Side-chain substitutions in a nanobody against a peptidase

The target is a peptidase from Emilbogenvirinae, possibly a single domain of it: MTARSSRADGLLQWFTVHSPRKEFDGGFVMPQHWFRVNIYETNAHLKAYRARNVRHVEVEKDLGAGVIWKHDELPANGFLGTLIVSADWLNARVIIHESVHLAVRALKGHTGSQRPMLSNGPVGVANEELVAYLTDGIAASLIKELEPFFCGGPE

The starting nanobody, numbered sequentially like the target: QVKLEESGGGLVQAGGSLRLSCAASGSTVSNLDMGWFRQAPGKEREFVADIEGPLDFTYYADSVKGRFTIYRDNYKNTVYLQMNSLKPEDTAVYYCNAQDHRSRKEYWGQGTQVTVSS

Co-folded model of the target and the binder:
């Protein structure tokens, strides 16, 4: 792991995850999306990162994870934001929870709806199924990449 | 492989300004964490500034906060360090640094000399 004390306190690793383009029955196409993941050694490091970079939001609870973005509108390249996680809080529940947030954000960007779960979906596909599909793919990718951190040791 | 080329160093009087450039090839700068370090004669290399993509969150050493600004130009695939209100203690060789998560490698430029005269 890179030692970057004053550059990126407590950052163990970062990488990107891609949710590929998918064509559904009926011809609807979900475009590709992607996001960055930062893994912090402790929840305290994660909270410091959030406090430094998210100026107008007070942190009320120990969350152990979160997704950060600057604009509600997605950029044309499908970037969803940065997922931050702490290794000392990381488990499957956290991954599933954050995967739902990322999936909803992707769907909002595609449909333009502020409440995609309450809207009619594209022809032939319900919004609920799109969220489930996106969540499944995102969570599977995150589990694959984050599994080494679940037990606090090699395996 | 990522290659980094610094430019923009030189001699300047105290209170002056310089802009350093770091052009990257072999990868897109928005997919990198990029930054600047410096090394004065007889001292260890020290952190100056960093930019974390793609949200462009920036970080500065306390000694340069408010005087230096790091920013990115994705079109030119280049990261810049605008240095204002330069002081003699800013005299050093400035190195561009990048980290690519896919290879987990750090990349360094050859360095560019900045000299601030009294």
């Amino acid at each position: 792991m890179t030692a970057r004390s004053s550059r990126a306190d407590g950052l163990l690793q970062w990488f990107t995850v891609h949710s590929p383009r998918k064509e559904f029955d009926g011809g609807f196409v979900m475009p590709q999306h992607w996001f960055r993941v930062n893994i912090y050694e402790t929840n305290a490091h994660l909270k410091a990162y959030r406090a430094r970079n998210v100026r107008h939001v007070e942190v009320e609870k120990d969350l152990g994870a979160g997704v950060i973005w600057k604009h509600d509108e997605l950029p044309a390249n499908g970037f969803l934001g940065t997922l931050i996680v702490s290794a000392d809080w990381l488990n499957a529940r956290v991954i599933i929870h954050e995967s739902v947030h990322l999936a909803v954000r992707a769907l909002k960007g595609h449909t333009g709806s502020q409440r995609p779960m309450l809207s009619n979906g594209p022809v032939g596909v319900a919004n609920e199924e799109l969220v489930a599909y996106l969540t499944d793919g995102i969570a599977a990718s995150l589990i694959k990449e984050l599994e080494p951190f679940f037990c606090g040791g090699p395996e | 492989q990522v290659k980094l080329e610094e430019s923009g160093g030189g001699l300047v009087q105290a209170g002056g300004s310089l802009r350093l450039s770091c052009a990257a090839s072999g990868s897109t700068v928005s997919n990198l964490d990029m930054g600047w370090f410096r090394q004065a004669p007889g001292k260890e290399r020290e952190f100056v500034a960093d930019i974390e993509g793609p949200l462009d969150f920036t970080y500065y050493a306390d000694s340069v906060k408010g005087r230096f600004t790091i920013y990115r130009d994705n079109y030119k695939n280049t990261v810049y360090l605008q240095m204002n209100s330069l002081k003699p203690e800013d005299t050093a060789v400035y190195y561009c640094n990048a980290q690519d998560h896919r290879s987990r490698k750090e990349y360094w430029g050859q360095g560019t000399q900045v000299t601030v005269s009294s």

All structures and binding effects here are model predictions, not experimental findings.

The first step combined N31D in the binder's CDR1 with R104G in CDR3, and was predicted to be very damaging. N31 had only grazed the target's W14 and W34, while R104 had rested against target Q13. The variant could not be placed reliably on the target, so the effects of the added charge and the deleted side chain could not be separated.

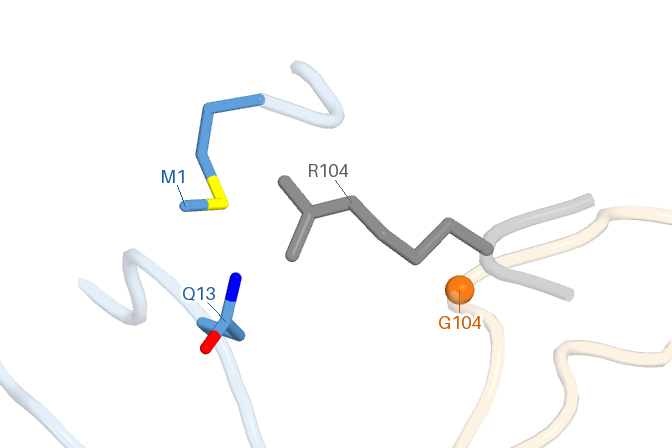
R104G overlaid on the earlier pose near target M1 and Q13, with the old side chain gray, the new one orange and target residues blue. Dashes in these pictures mark polar contacts in a single prediction; the text goes by what most predictions agree on, which may be fewer bonds.

Next came D50N and L55P in CDR2, together predicted to impair binding severely. D50 had formed a salt bridge with target R7. L55 had touched target I68, K70 and F79 and hydrogen-bonded to K70 through its backbone. Asparagine lacks the charge and proline restricts the backbone, so either might explain why no convincing pose emerged.

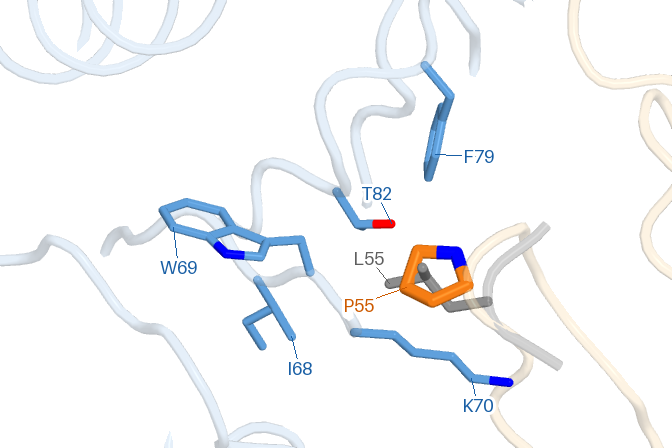
L55P with target I68, K70 and F79.

L32K in CDR1 with E52L in CDR2 was predicted to be highly damaging, leaving the binding mode uncertain. L32 had hardly reached target W14, but E52 had lain against target R36 and Y49 and hydrogen-bonded to N38 and Y49. A leucine side chain cannot make those bonds, although the new lysine may also have contributed.

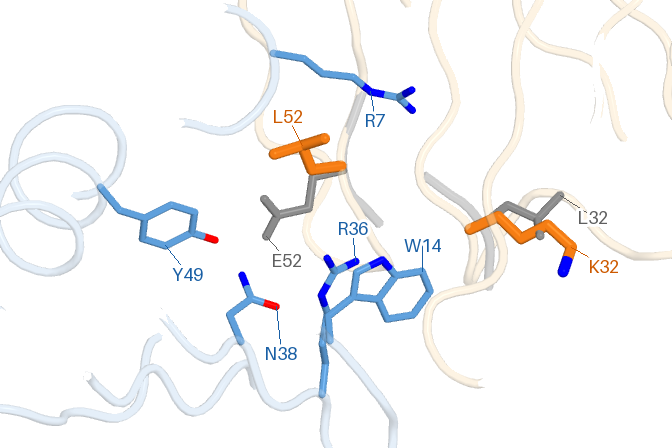
E52L and L32K overlaid on the earlier pose, with target W14, R36, N38 and Y49.

For P54M with L55W, the prediction was a large loss of binding. These CDR2 neighbours had covered target W34, R36, I68, K70 and F79. No dependable pose was found, perhaps because the larger side chains fitted poorly or because the loop needed the rigidity of proline.

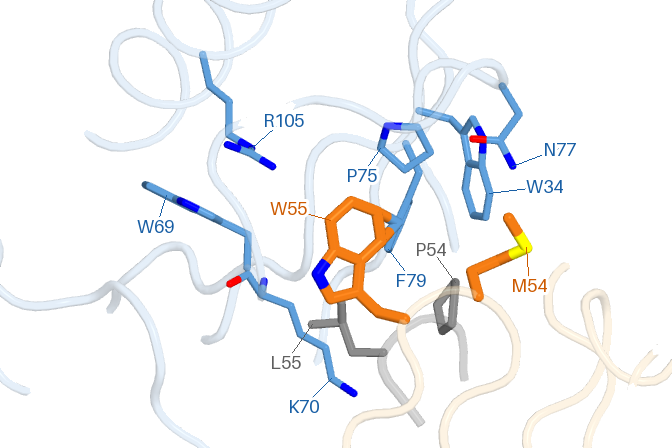
L55W and P54M with target W34, K70 and F79.

D50P with R104K was predicted to impair binding greatly. Lysine kept the positive charge at the position that had met target Q13, whereas proline removed the carboxylate that had paired with target R7. Both variants lacking D50 lacked a trustworthy pose, suggesting that the salt bridge mattered, though neither tested it alone.

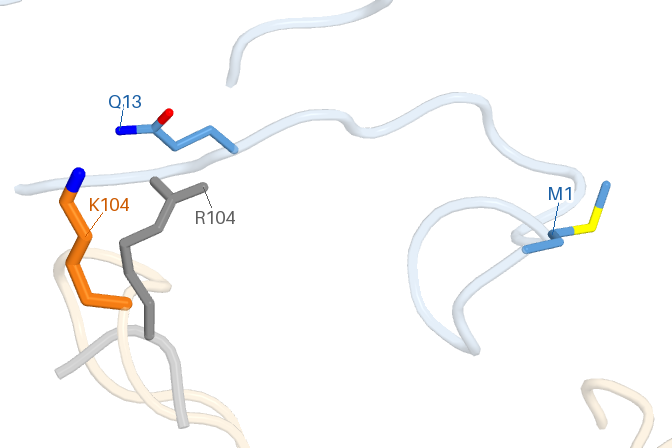
R104K with target M1 and Q13.

The CDR2 pair D56Q and Y59S was predicted to be strongly damaging. D56 had merely brushed target K70, while Y59 had leaned on R52 and hydrogen-bonded to N53 in a target helix. Serine may have been too short to cover that surface, but the complex was too uncertain to show this.

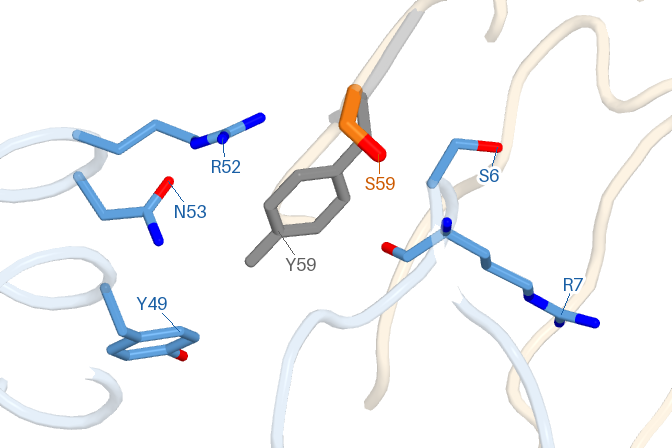
Y59S overlaid on the earlier pose, with target R7, Y49, R52 and N53.

F57R, made alone in CDR2, was predicted to impair binding sharply. The phenyl ring had sat among target Y49, N53, I68 and K70, and without it the binder had no well-defined placement. Arginine probably failed to replace that flat, nonpolar surface, and it would also have brought a positive charge close to target K70. The starting design remained the current lead.

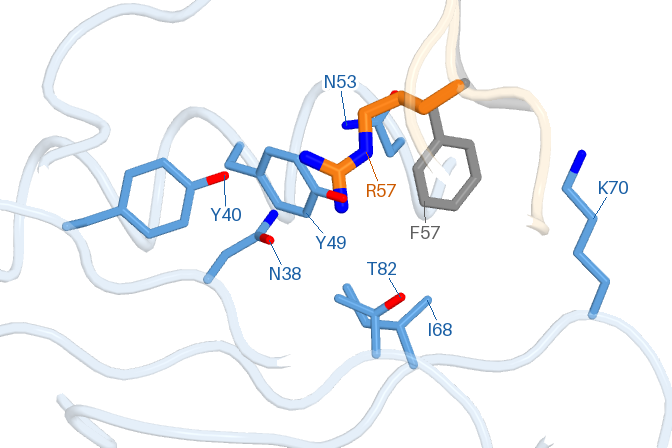
F57R overlaid on the earlier pose, with target Y49, N53, I68 and K70.

T28K in CDR1 with G53F in CDR2 was predicted to be advantageous, and the variant became the current lead. Position 28 made no lasting target contact with either residue. F53 kept the glycine's backbone hydrogen bond to target R36 and added a ring against target W14 and W34. The pose shifted: binder Q99 gained a hydrogen bond to W14, R104 reached F15, and Y59 met D9 while losing its bond to N53. Covering the tryptophans was a plausible source of the gain, though the two substitutions were not separated.

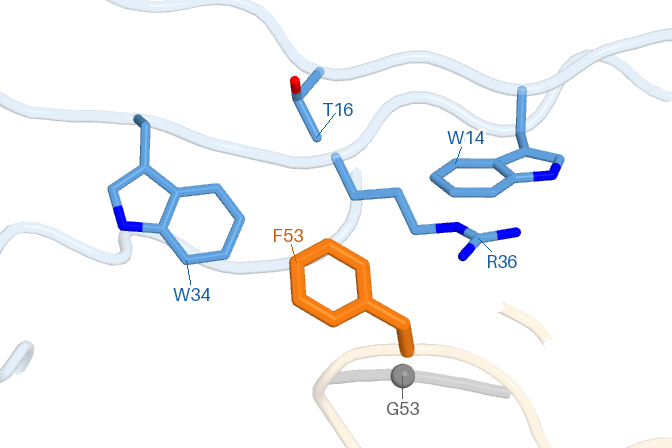
G53F with target W14, T16, W34 and R36.

Adding D33E in CDR1 and Y59L in CDR2 was predicted to improve binding, and both were carried forward. D33 had touched and hydrogen-bonded to target W14 and formed a salt bridge with R36. The longer glutamate gave up that hydrogen bond but paired with both R7 and R36, and also met R4, with a backbone hydrogen bond. L59 retained the tyrosine's contacts with target R7, D9 and R52, without its bond to the D9 backbone. Elsewhere, binder D50 lost close packing with R7, and E52 its bond to N38.

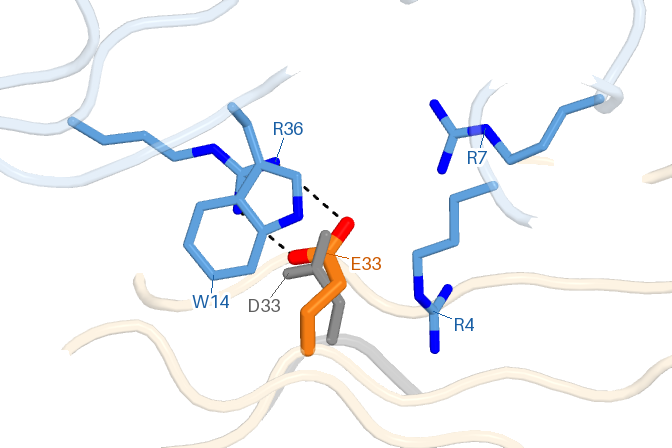
D33E with target R4, R7, W14 and R36.

A large predicted drop in binding followed F57K with R104Q. Of the ring's partners on the target, K57 kept only N53, losing Y49, I68 and K70. Q104 still touched target F15 but could not form the salt bridge with E145 that R104 made in the current lead. Binder L55 lost its backbone bond to K70, and a new salt bridge from binder E52 to R7 evidently did not compensate. The result agreed with F57R, though the lost charge at 104 may have added to it.

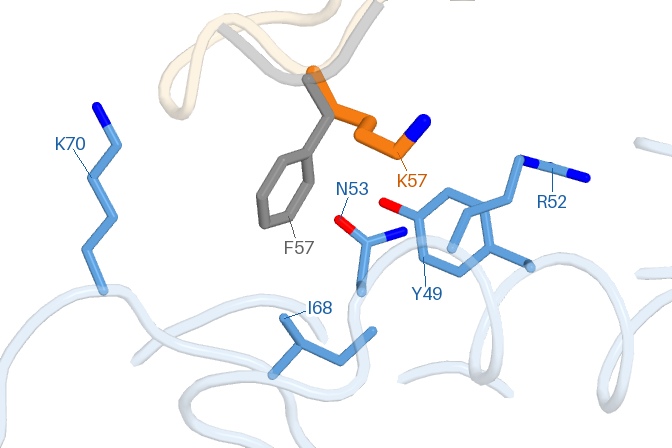
F57K with target Y49, N53, I68 and K70.

The reversion L59Y was predicted to be tolerated, with essentially no change, and the current lead kept leucine. Tyrosine covered the same target R7, D9 and R52, regained the bond to the D9 backbone and restored binder D50's packing with R7, to no clear benefit. Since the two residues were interchangeable here, the earlier gain from D33E with Y59L most likely came from the glutamate.

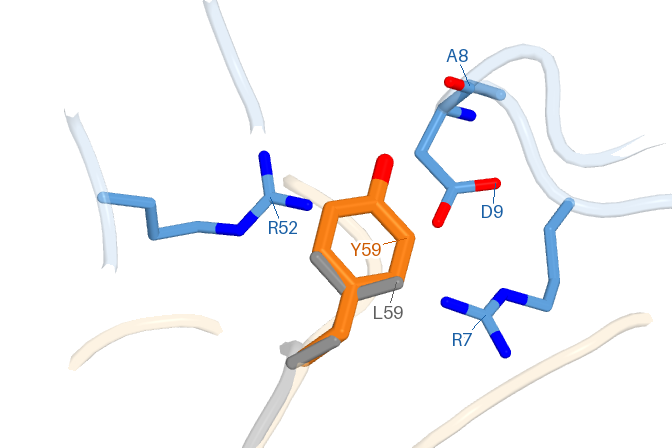
L59Y with target R7, D9 and R52.

E33I with L55E was predicted to be severely damaging, and no credible pose remained. Isoleucine removed the charge that had paired with target R7 and R36, while glutamate put a charge where L55 had lain against target K70 and F79. Either mismatch could have been responsible.

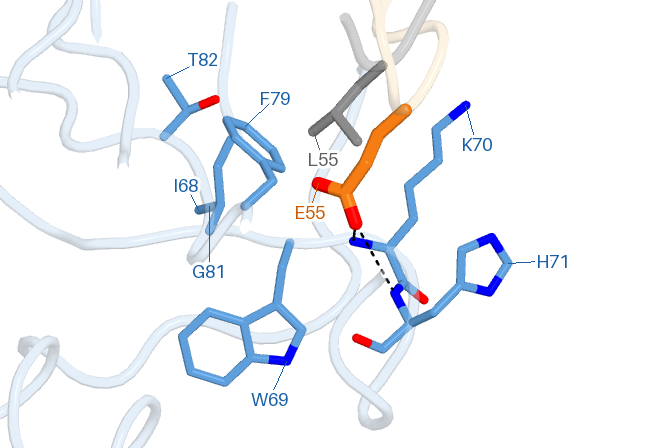
L55E with target I68, K70 and F79.

On its own, F53W was predicted to impair binding markedly. The indole kept the contact with target W34 and the backbone bond to R36, and extended to W14 and T16. However, binder H101 in CDR3 lost both its packing and its hydrogen bond with T16. The larger ring seemed to crowd out a useful neighbour, so more contact at one position did not make a better interface.

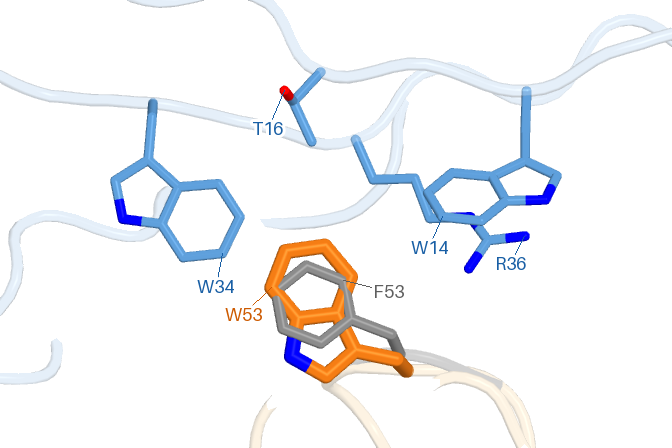
F53W with target W14, T16, W34 and R36.

Reverting two positions with E33D and F53G was predicted to be very damaging. D33 still engaged target W14 and R36 but no longer reached R4 or R7. G53 kept its backbone bond to R36 but lost contact with W34, and binder R104 left F15. Recovered contacts from binder E52 to N38 and L55 to I68 did not make up the difference. K28 and L59 were still present, so the result supported the joint value of E33 and F53.

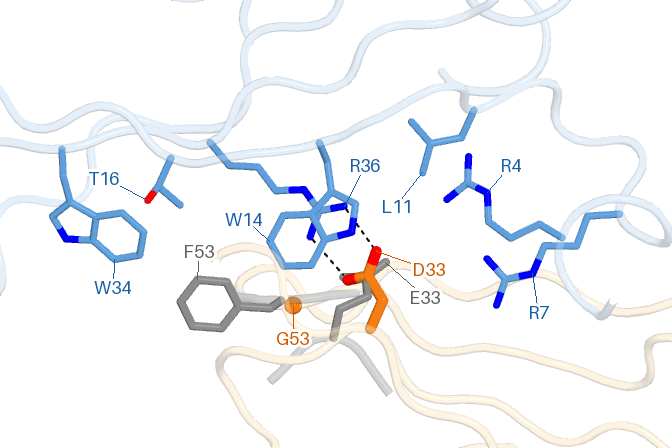
E33D and F53G with target R4, R7, W14, W34 and R36.

G35S in CDR1 was predicted to improve binding and joined the current lead. Glycine and serine alike made only glancing contact with target R4, so the contacts did not explain the gain.

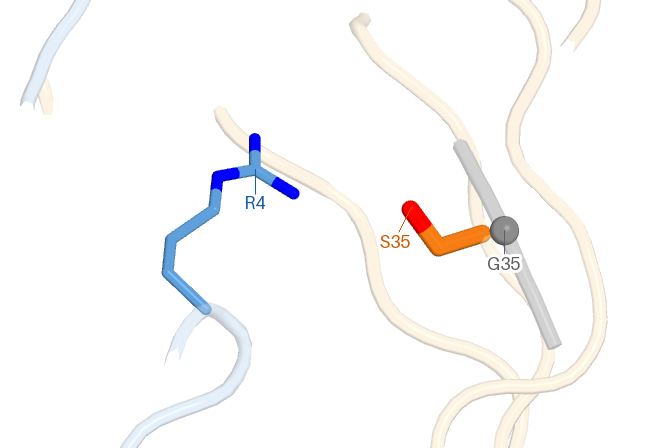
G35S with target R4.

P54L with F57Y was predicted to impair binding heavily and was not kept. L54 still met target W34 and F79, but Y57 lost Y49 while retaining N53, I68 and K70. Binder E52 also lost its salt bridge with R36, and L59 its contact with R52. Replacing the proline or adding the hydroxyl may have disturbed the seating of CDR2 as a whole.

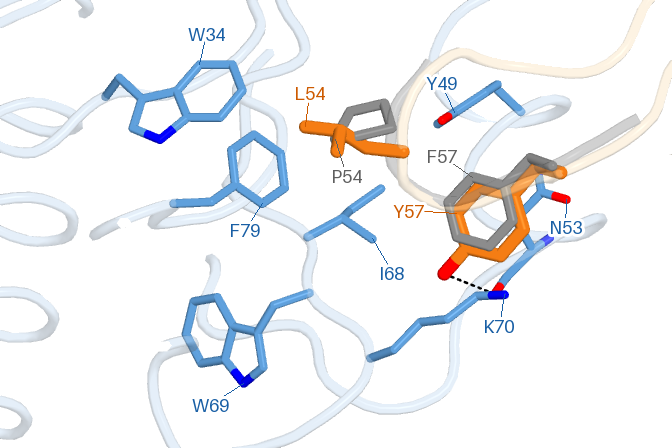
F57Y and P54L with target W34, Y49, N53, I68, K70 and F79.

The best design overall carried T28K, D33E, G35S, G53F and Y59L. It had a confidently modelled interface and was predicted to bind far better than the starting nanobody.

Its sequence: QVKLEESGGGLVQAGGSLRLSCAASGSKVSNLEMSWFRQAPGKEREFVADIEFPLDFTLYADSVKGRFTIYRDNYKNTVYLQMNSLKPEDTAVYYCNAQDHRSRKEYWGQGTQVTVSS

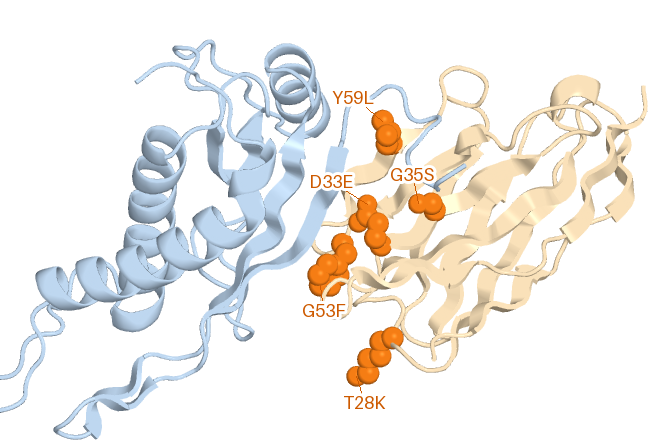
The whole final complex, with the target pale blue, the binder pale orange and side chains that differ from the start as orange spheres.

Against this target, the predictions favored acidic binder residues facing arginines: E33 and E52 at target R36, and D50 at R7. They favored a nonpolar stretch of CDR2, with F53 on target W34, P54 on W34 and F79, L55 on K70 and F79, and F57 among Y49, N53, I68 and K70. Leucine or tyrosine served at 59, and serine was preferred to glycine at 35. In CDR3, the best design kept Q99 and H101 hydrogen-bonded to target W14 and T16, and R104 paired with E145.

The clearest things to avoid, by these predictions, were arginine at 57 and an oversized ring at 53. Removing the acids, shrinking 59 to serine or replacing P54, L55 or R104 also went with large predicted losses, but only in paired substitutions, so those warnings are less certain.